A walk through variants of a helical minibinder

The starting design is an 84-residue minibinder that lays two helices against a polyhydroxyalkanoic acid system protein from Planctomycetia.

Target sequence: MAQVNMSFEHGQPPEVARENFVKGIEKAHAEHGRWIHKVSWSDDRTSAVLTGPSYEVTMSLDDTHVHARGRVPLAFKLFERPVRRYIEQSLEKET

Starting design: SEERERLRRELEIVERAKREFERRAEEVIRRGEERFDELRREGGEEARRAIMLTEAAPIAALLILITMTIIVLNKIQILERALA

Computed backbone of the complex, before any changes:
């Protein structure tokens, strides 16, 4: 297992960010339940633990960033930089 | 008005981009499901290692899908409120 720690600016007001955070995670859980076995929410809905076949990732939200931290298969480290770059490139296109 | 029409075009572009990354991410996930099922049926120690390697791509695609959905939804909501 390997550690993942990625963070991305969301550019949203806190209330909007939380709403979209919940919507995005619950949409993914509903549509991809085979890969997301469990979603455990914090009381204030700013943190969710996503558990799957060989991973456990905590997604969290603060006023400025969305974070993903946890344990993933070692092979994921081959994808970590491409994933980060892809998301960051998409954010640049939005500006 | 011209501004309203510009906002509609911008919304359409963002929604198209969202559908495209969703389609690509879901394709990776689906292909990973097929490979995962093959490896589980074969069993054995080498299959276990291959399963972990096979899971990495779907997990990466899910992370992209979730993160991009969260970020893009804000832009869509802003544009929709401007058009209301």
């Amino acid at each position: 297992m390997a550690q993942v720690n990625m963070s991305f600016e969301h550019g949203q007001p806190p209330e909007v960010a939380r709403e979209n955070f919940v919507k995005g995670i619950e949409k993914a859980h509903a549509e991809h339940g085979r890969w997301i076995h469990k979603v455990s929410w914090s009381d204030d809905r700013t943190s969710a633990v996503l558990t799957g076949p060989s991973y456990e990732v905590t997604m969290s939200l603060d006023d400025t960033h969305v974070h993903a931290r946890g344990r993933v298969p070692l092979a994921f480290k081959l994808f970590e930089r491409p994933v980060r770059r892809y998301i960051e490139q998409s954010l640049e296109k939005e500006t | 008005s011209e501004e309203r029409e510009r906002l509609r075009r911008e919304l359409e572009i963002v929604e198209r981009a969202k559908r495209e990354f969703e389609r690509r991410a879901e394709e990776v996930i689906r292909r990973g499901e097929e490979r995962f099922d093959e490896l589980r049926r074969e069993g054995g120690e080498e299959a276990r290692r291959a399963i972990m390697l096979t899971e990495a791509a779907p997990i990466a695609a899910l992370l992209i899908l979730i993160t991009m959905t969260i970020i893009v939804l804000n832009k869509i909501q802003i544009l929709e409120r401007a058009l209301a």

The binder's second helix supplies most of the interface, with a largely nonpolar stretch from A56 to I71 resting on the target's helices and strands. Its first helix forms salt bridges with target K27 and R34, and both helices touch target W35, in a loop. All structures and effects on binding described here are computed predictions, not measurements.

With A57L, the predicted interaction with the target is essentially unaffected. Alanine on the second helix only grazes target F79, whereas leucine packs against it. Binder A60 loses its own contact with that ring, so the swap may simply trade one contact for another. The starting design stays.

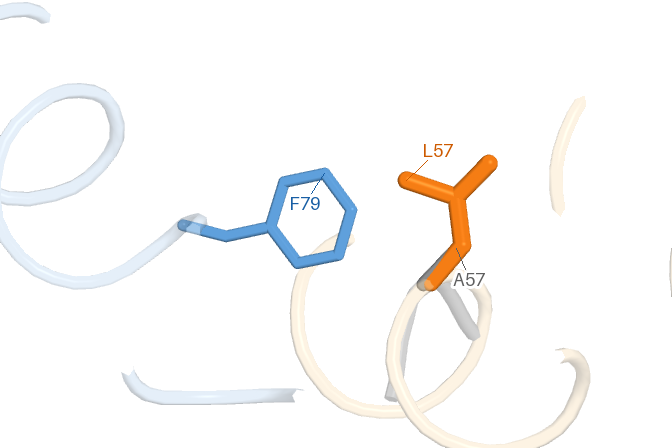
A57L beside target F79, with the old side chain in gray, the new one in orange and the target in blue. Dashes in these pictures mark polar contacts in a single prediction; the description keeps to bonds found in a majority of the models.

In this binder, I13R is predicted to boost binding greatly. Isoleucine on the first helix has no steady partner, while the long, positively charged arginine forms a salt bridge with target E94. That charge pairing probably explains the gain, and the mutant becomes the best design so far.

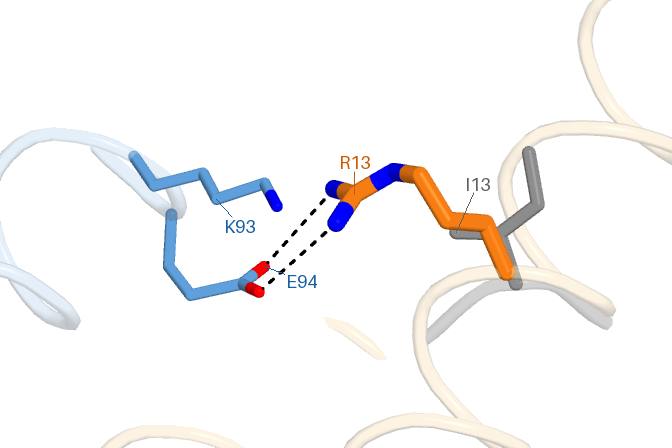
I13R with target K93 and E94.

Carrying R13T/E22D/E33D, the modelled complex appears far less stable than the best design so far. All three swaps shorten side chains on the first helix. T13 loses the salt bridge to target E94, and D22 the one to target K27, while D33 hydrogen-bonds with target R34 and W35 in place of packing on them. The lost bridges are a likely cost, though the effects cannot be separated.

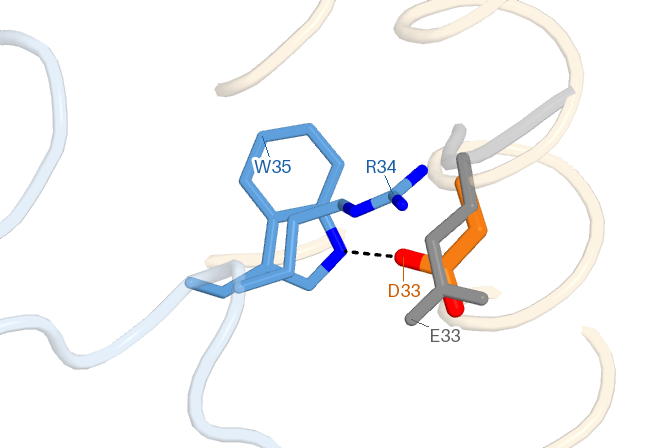
E33D with target R34 and W35.

The predicted interaction between the target and the L73A mutant suffers. Leucine on the second helix lies against target N20 and K23, but alanine reaches only N20. Binder L63 and I66 also lose contacts, with target V83 and M59 respectively, so the cost may not be purely local.

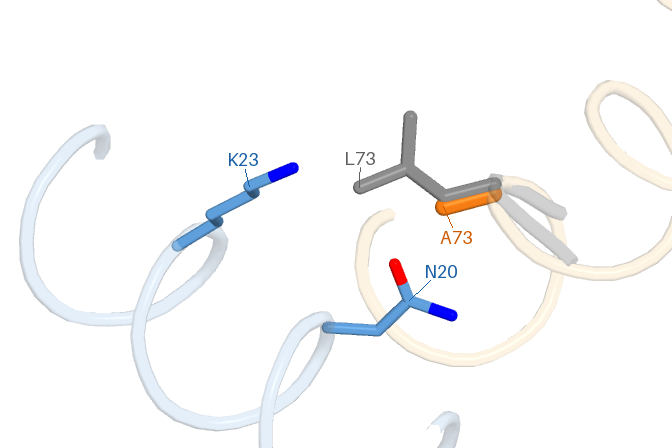
L73A with target N20 and K23.

The swap F36I is expected to strengthen binding greatly. Phenylalanine on the first helix touches target R34 and W35. Isoleucine keeps only W35, but binder I59 now meets that tryptophan too. The smaller side chain may let both helices settle around the ring. I36 joins R13 in the best design so far.

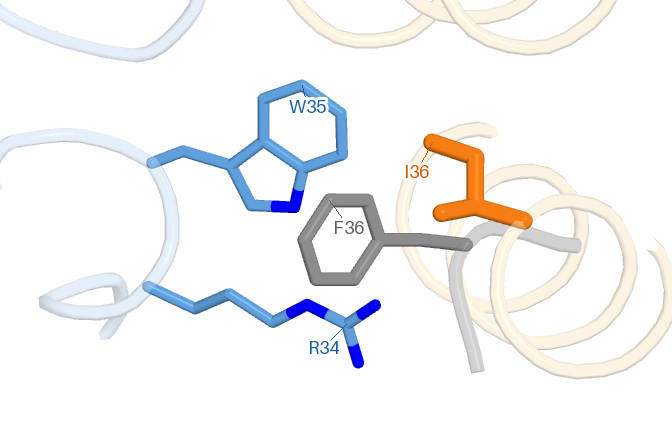
F36I with target R34 and W35.

With N74G, the modelled complex appears about as stable as the best design so far. Asparagine on the second helix rests on target Q12, while glycine merely brushes Q12 and N20, and binder I71 picks up target H10. The asparagine side chain seems dispensable, but the swap is not kept.

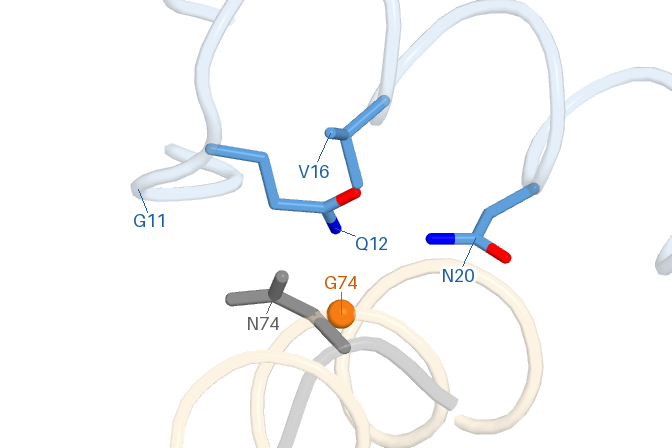
N74G with target G11, Q12, V16 and N20.

For the F21I mutant, the computed interaction suffers badly. The phenylalanine on the binder's first helix hardly reaches target Y86, whereas isoleucine packs against it, and the second helix gains several contacts while binder I66 loses target M59. These contacts do not explain so large a drop.

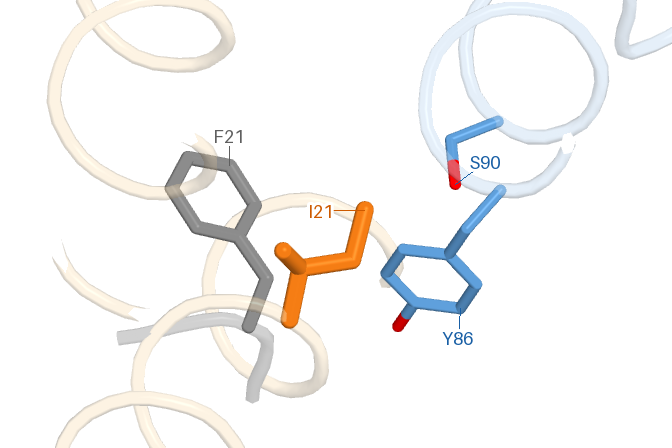
Binder swap F21I with target Y86 and S90.

Together, E33R/E55N/I71R are predicted to reduce binding sharply. R33 gives up a hydrogen bond to target W35 and puts a positive charge beside target R34. N55 keeps the glutamate's contacts. R71 hydrogen-bonds to the target backbone but brings a charge against nonpolar target I87 and L91. Either arginine could be costly, and the bridge from binder R13 to target E94 also disappears.

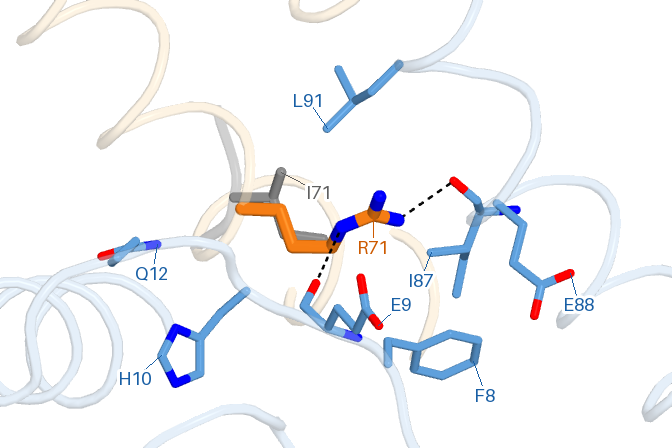
I71R with target E9, H10, I87, L91 and their neighbours.

Carrying I36W/D37E/L62Y, the complex is predicted to be far less stable than the best design so far. Beforehand, binder I36 touches target W35, D37 pairs with target R34, and L62 nestles among target H32, W35 and I36. The mutant cannot be placed reliably, so its contacts are unknown. Crowding of this loop by larger side chains is one possible cause.

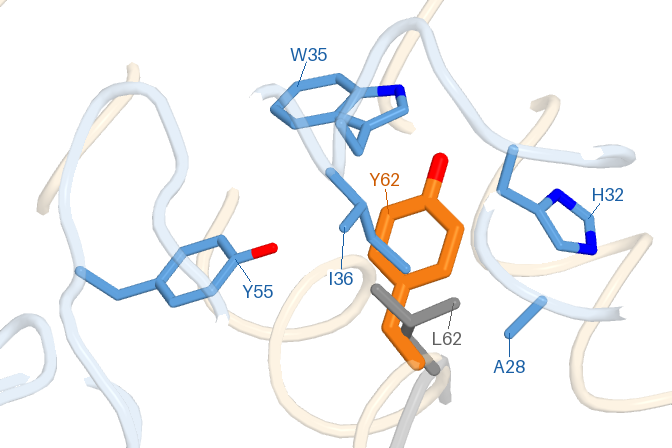
L62Y with target A28, H32, W35, I36 and Y55.

The predicted interaction between the target and the R40K/A56M/Q77H mutant suffers. K40 leaves a positive charge near target R34, and M56 adds target P73 to the alanine's contacts. H77 exchanges a hydrogen bond with target N20 for packing on target V16, while binder E55 loses its hydrogen bond to target S54. The added packing may not repay those polar losses.

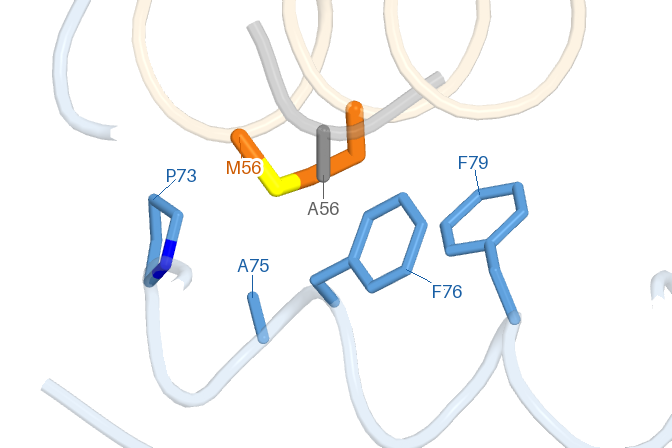
A56M with target P73, A75, F76 and F79.

In this binder, A57E reduces predicted binding. Both the alanine, in this background, and the glutamate lie against target F79. Since leucine is tolerated here, charge beside a nonpolar ring is a likelier problem than size. The distant salt bridge from binder R13 to target E94 is lost as well.

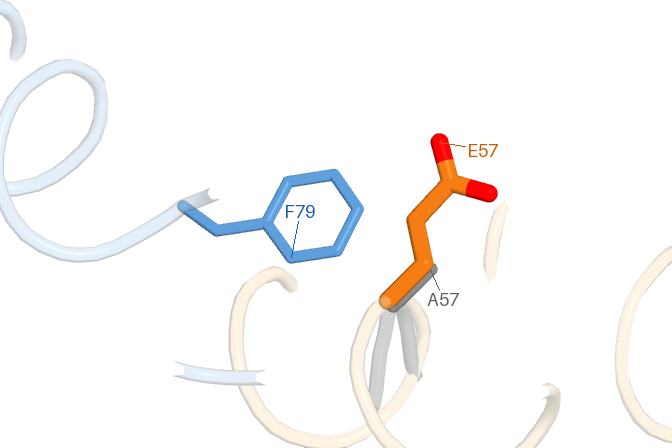
A57E with target F79.

With K18Y, the modelled complex looks much less stable than the best design so far. Lysine on the first helix sits near the like charge of target K27, which tyrosine only skims. Removing a repulsion sounds helpful, but binder E22 now lies near negatively charged target E31, and binder R13 loses its bridge. These indirect changes may account for the drop.

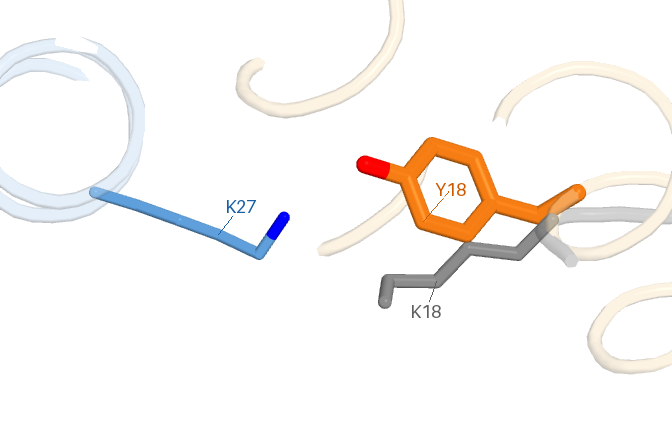
K18Y with target K27.

For the L62A mutant, the computed interaction suffers heavily. Leucine on the second helix fits against target H32, W35 and I36, and with alanine no dependable arrangement of the complex emerges. Because this swap stands alone, it suggests that the leucine's nonpolar bulk anchors the binder at this loop.

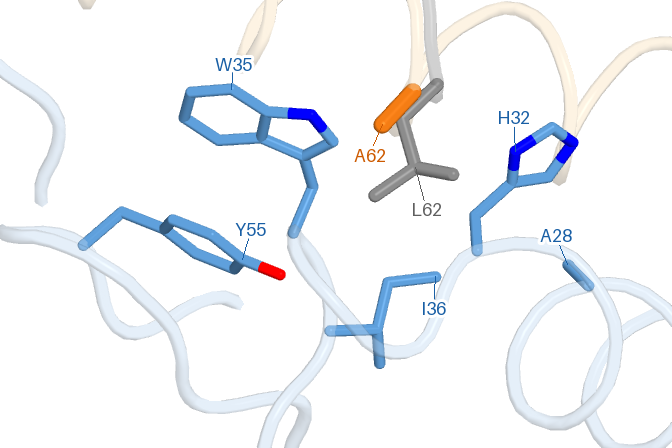
L62A with target A28, H32, W35, I36 and Y55.

The combination E55F/I64V/T67L is expected to weaken binding greatly. Along the second helix, F55 loses the hydrogen bond to target S54 while touching P53, V64 no longer reaches target I87, and L67 adds target M59 and V66. Binder R13 again loses its bridge. Extra nonpolar contact does not ensure a better fit, though no single swap can be blamed.

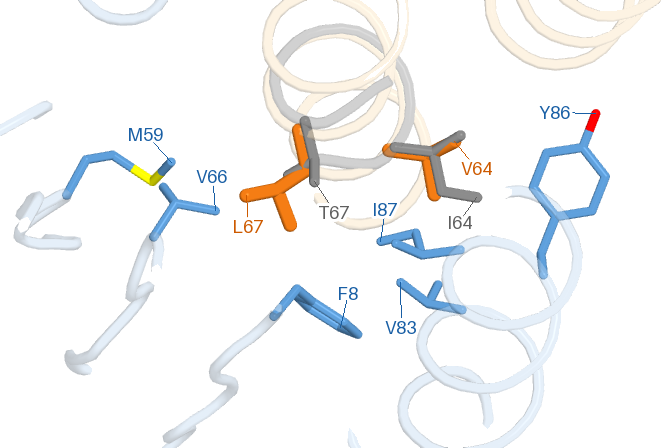
T67L and I64V with target F8, M59, V66, V83, Y86 and I87.

Carrying I66M, the modelled complex appears far less stable than the best design so far. Isoleucine on the second helix touches target A28 and M59, whereas methionine touches A28 and L50, and binder R13 loses its bridge. The M59 contact also vanishes harmlessly with N74G, so the cost may lie in fitting a longer, more flexible side chain here.

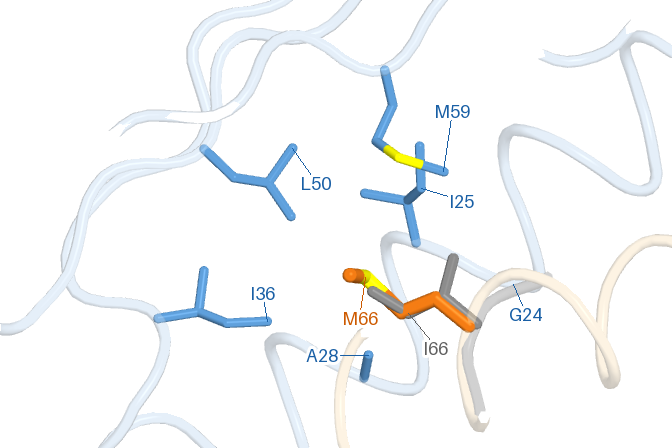
I66M with target A28, L50, M59 and their neighbours.

The predicted interaction between the target and the V72L/L73G/N74G mutant benefits. On the second helix, L72 lightly touches target L91 and E94, where valine has no steady partner, and the glycines give up close packing on target N20 and Q12. Elsewhere, binder A17, F21 and M68 gain contacts with target E94, S90 and L91 respectively, suggesting a small change in seating. N74G alone is neutral and L73A is unfavorable, so the credit stays with the combination. All three swaps are carried forward.

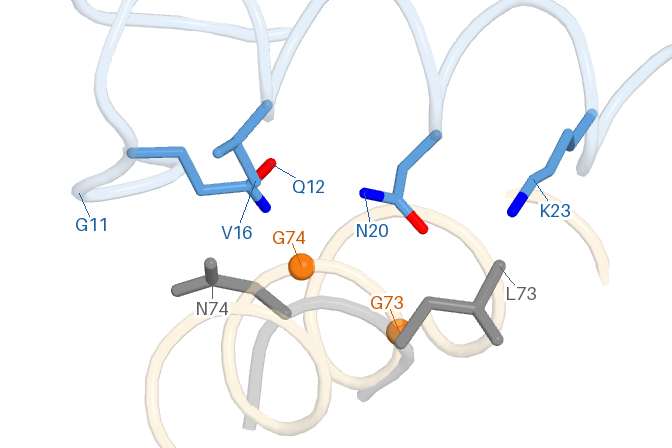
N74G and L73G with target G11, Q12, V16, N20 and K23.

In this binder, I29R/I71V/R81K sharply reduces predicted binding. R29 still lies against target H32 and W35 and adds a hydrogen bond to H32, while V71 keeps the isoleucine's partners. K81 loses the arginine's salt bridge to target E15. That loss or the new charge beside the target loop could be responsible, but neither is tested alone.

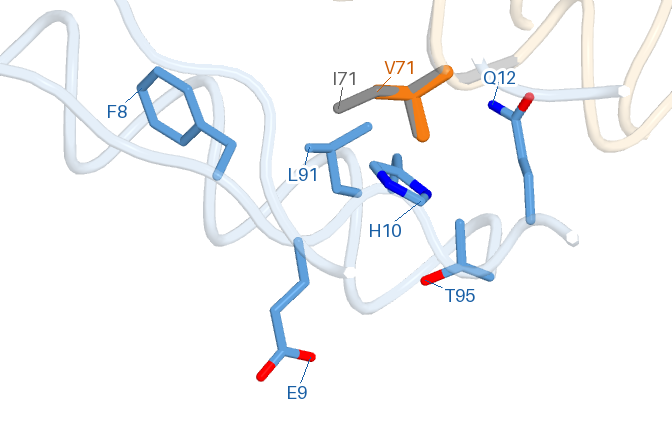
I71V with target H10, Q12, L91 and their neighbours.

With A17T/F21V/M68V, the modelled complex appears about as stable as the best design so far. T17 only grazes target S90 and E94, where alanine packs on E94. V21 keeps target Y86 but loses S90, and V68 lets go of target L91. A new hydrogen bond from binder E26 to target H32 may help compensate. Unlike F21I, this result suggests that position 21 can do without its ring in some settings. The swaps are not kept.

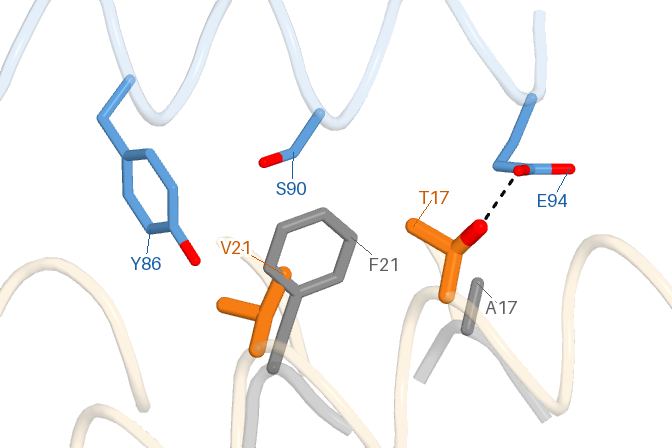
F21V and A17T with target Y86, S90 and E94.

The best design overall carries I13R/F36I/V72L/L73G/N74G. It is predicted to bind far better than the start, and its interface is modelled with confidence.

Final design: SEERERLRRELERVERAKREFERRAEEVIRRGEERIDELRREGGEEARRAIMLTEAAPIAALLILITMTIILGGKIQILERALA

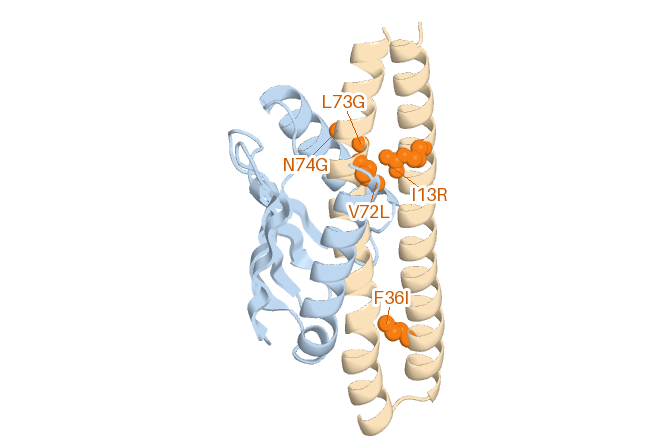
The whole final complex, with the target in pale blue, the binder in pale orange and side chains that differ from the start as orange spheres.

Against this target, the predictions favor a closely fitted nonpolar core with complementary charges around it. At the loop holding target W35, they favor leucine at binder position 62 and isoleucine over phenylalanine at 36, alongside binder I29 and I59. Along the second helix, isoleucine is preferred to methionine at 66, and binder I64, T67, I70 and I71 continue the packing, though their separate contributions are untested. Glycines at 73 and 74 are favored as a set with leucine at 72.

Among the charges, the clearest preference is for arginine at binder position 13, paired with target E94, a bridge missing from many of the poorer mutants. The bridges from binder E22, D37 and R81 to target K27, R34 and E15 also look worth keeping, on the weaker evidence of combined swaps. The predictions argue against shrinking binder L62, placing a negative charge against target F79, or making K18Y or F21I alone. More tentatively, they disfavor bulky aromatic or additional positive side chains beside target R34 and W35.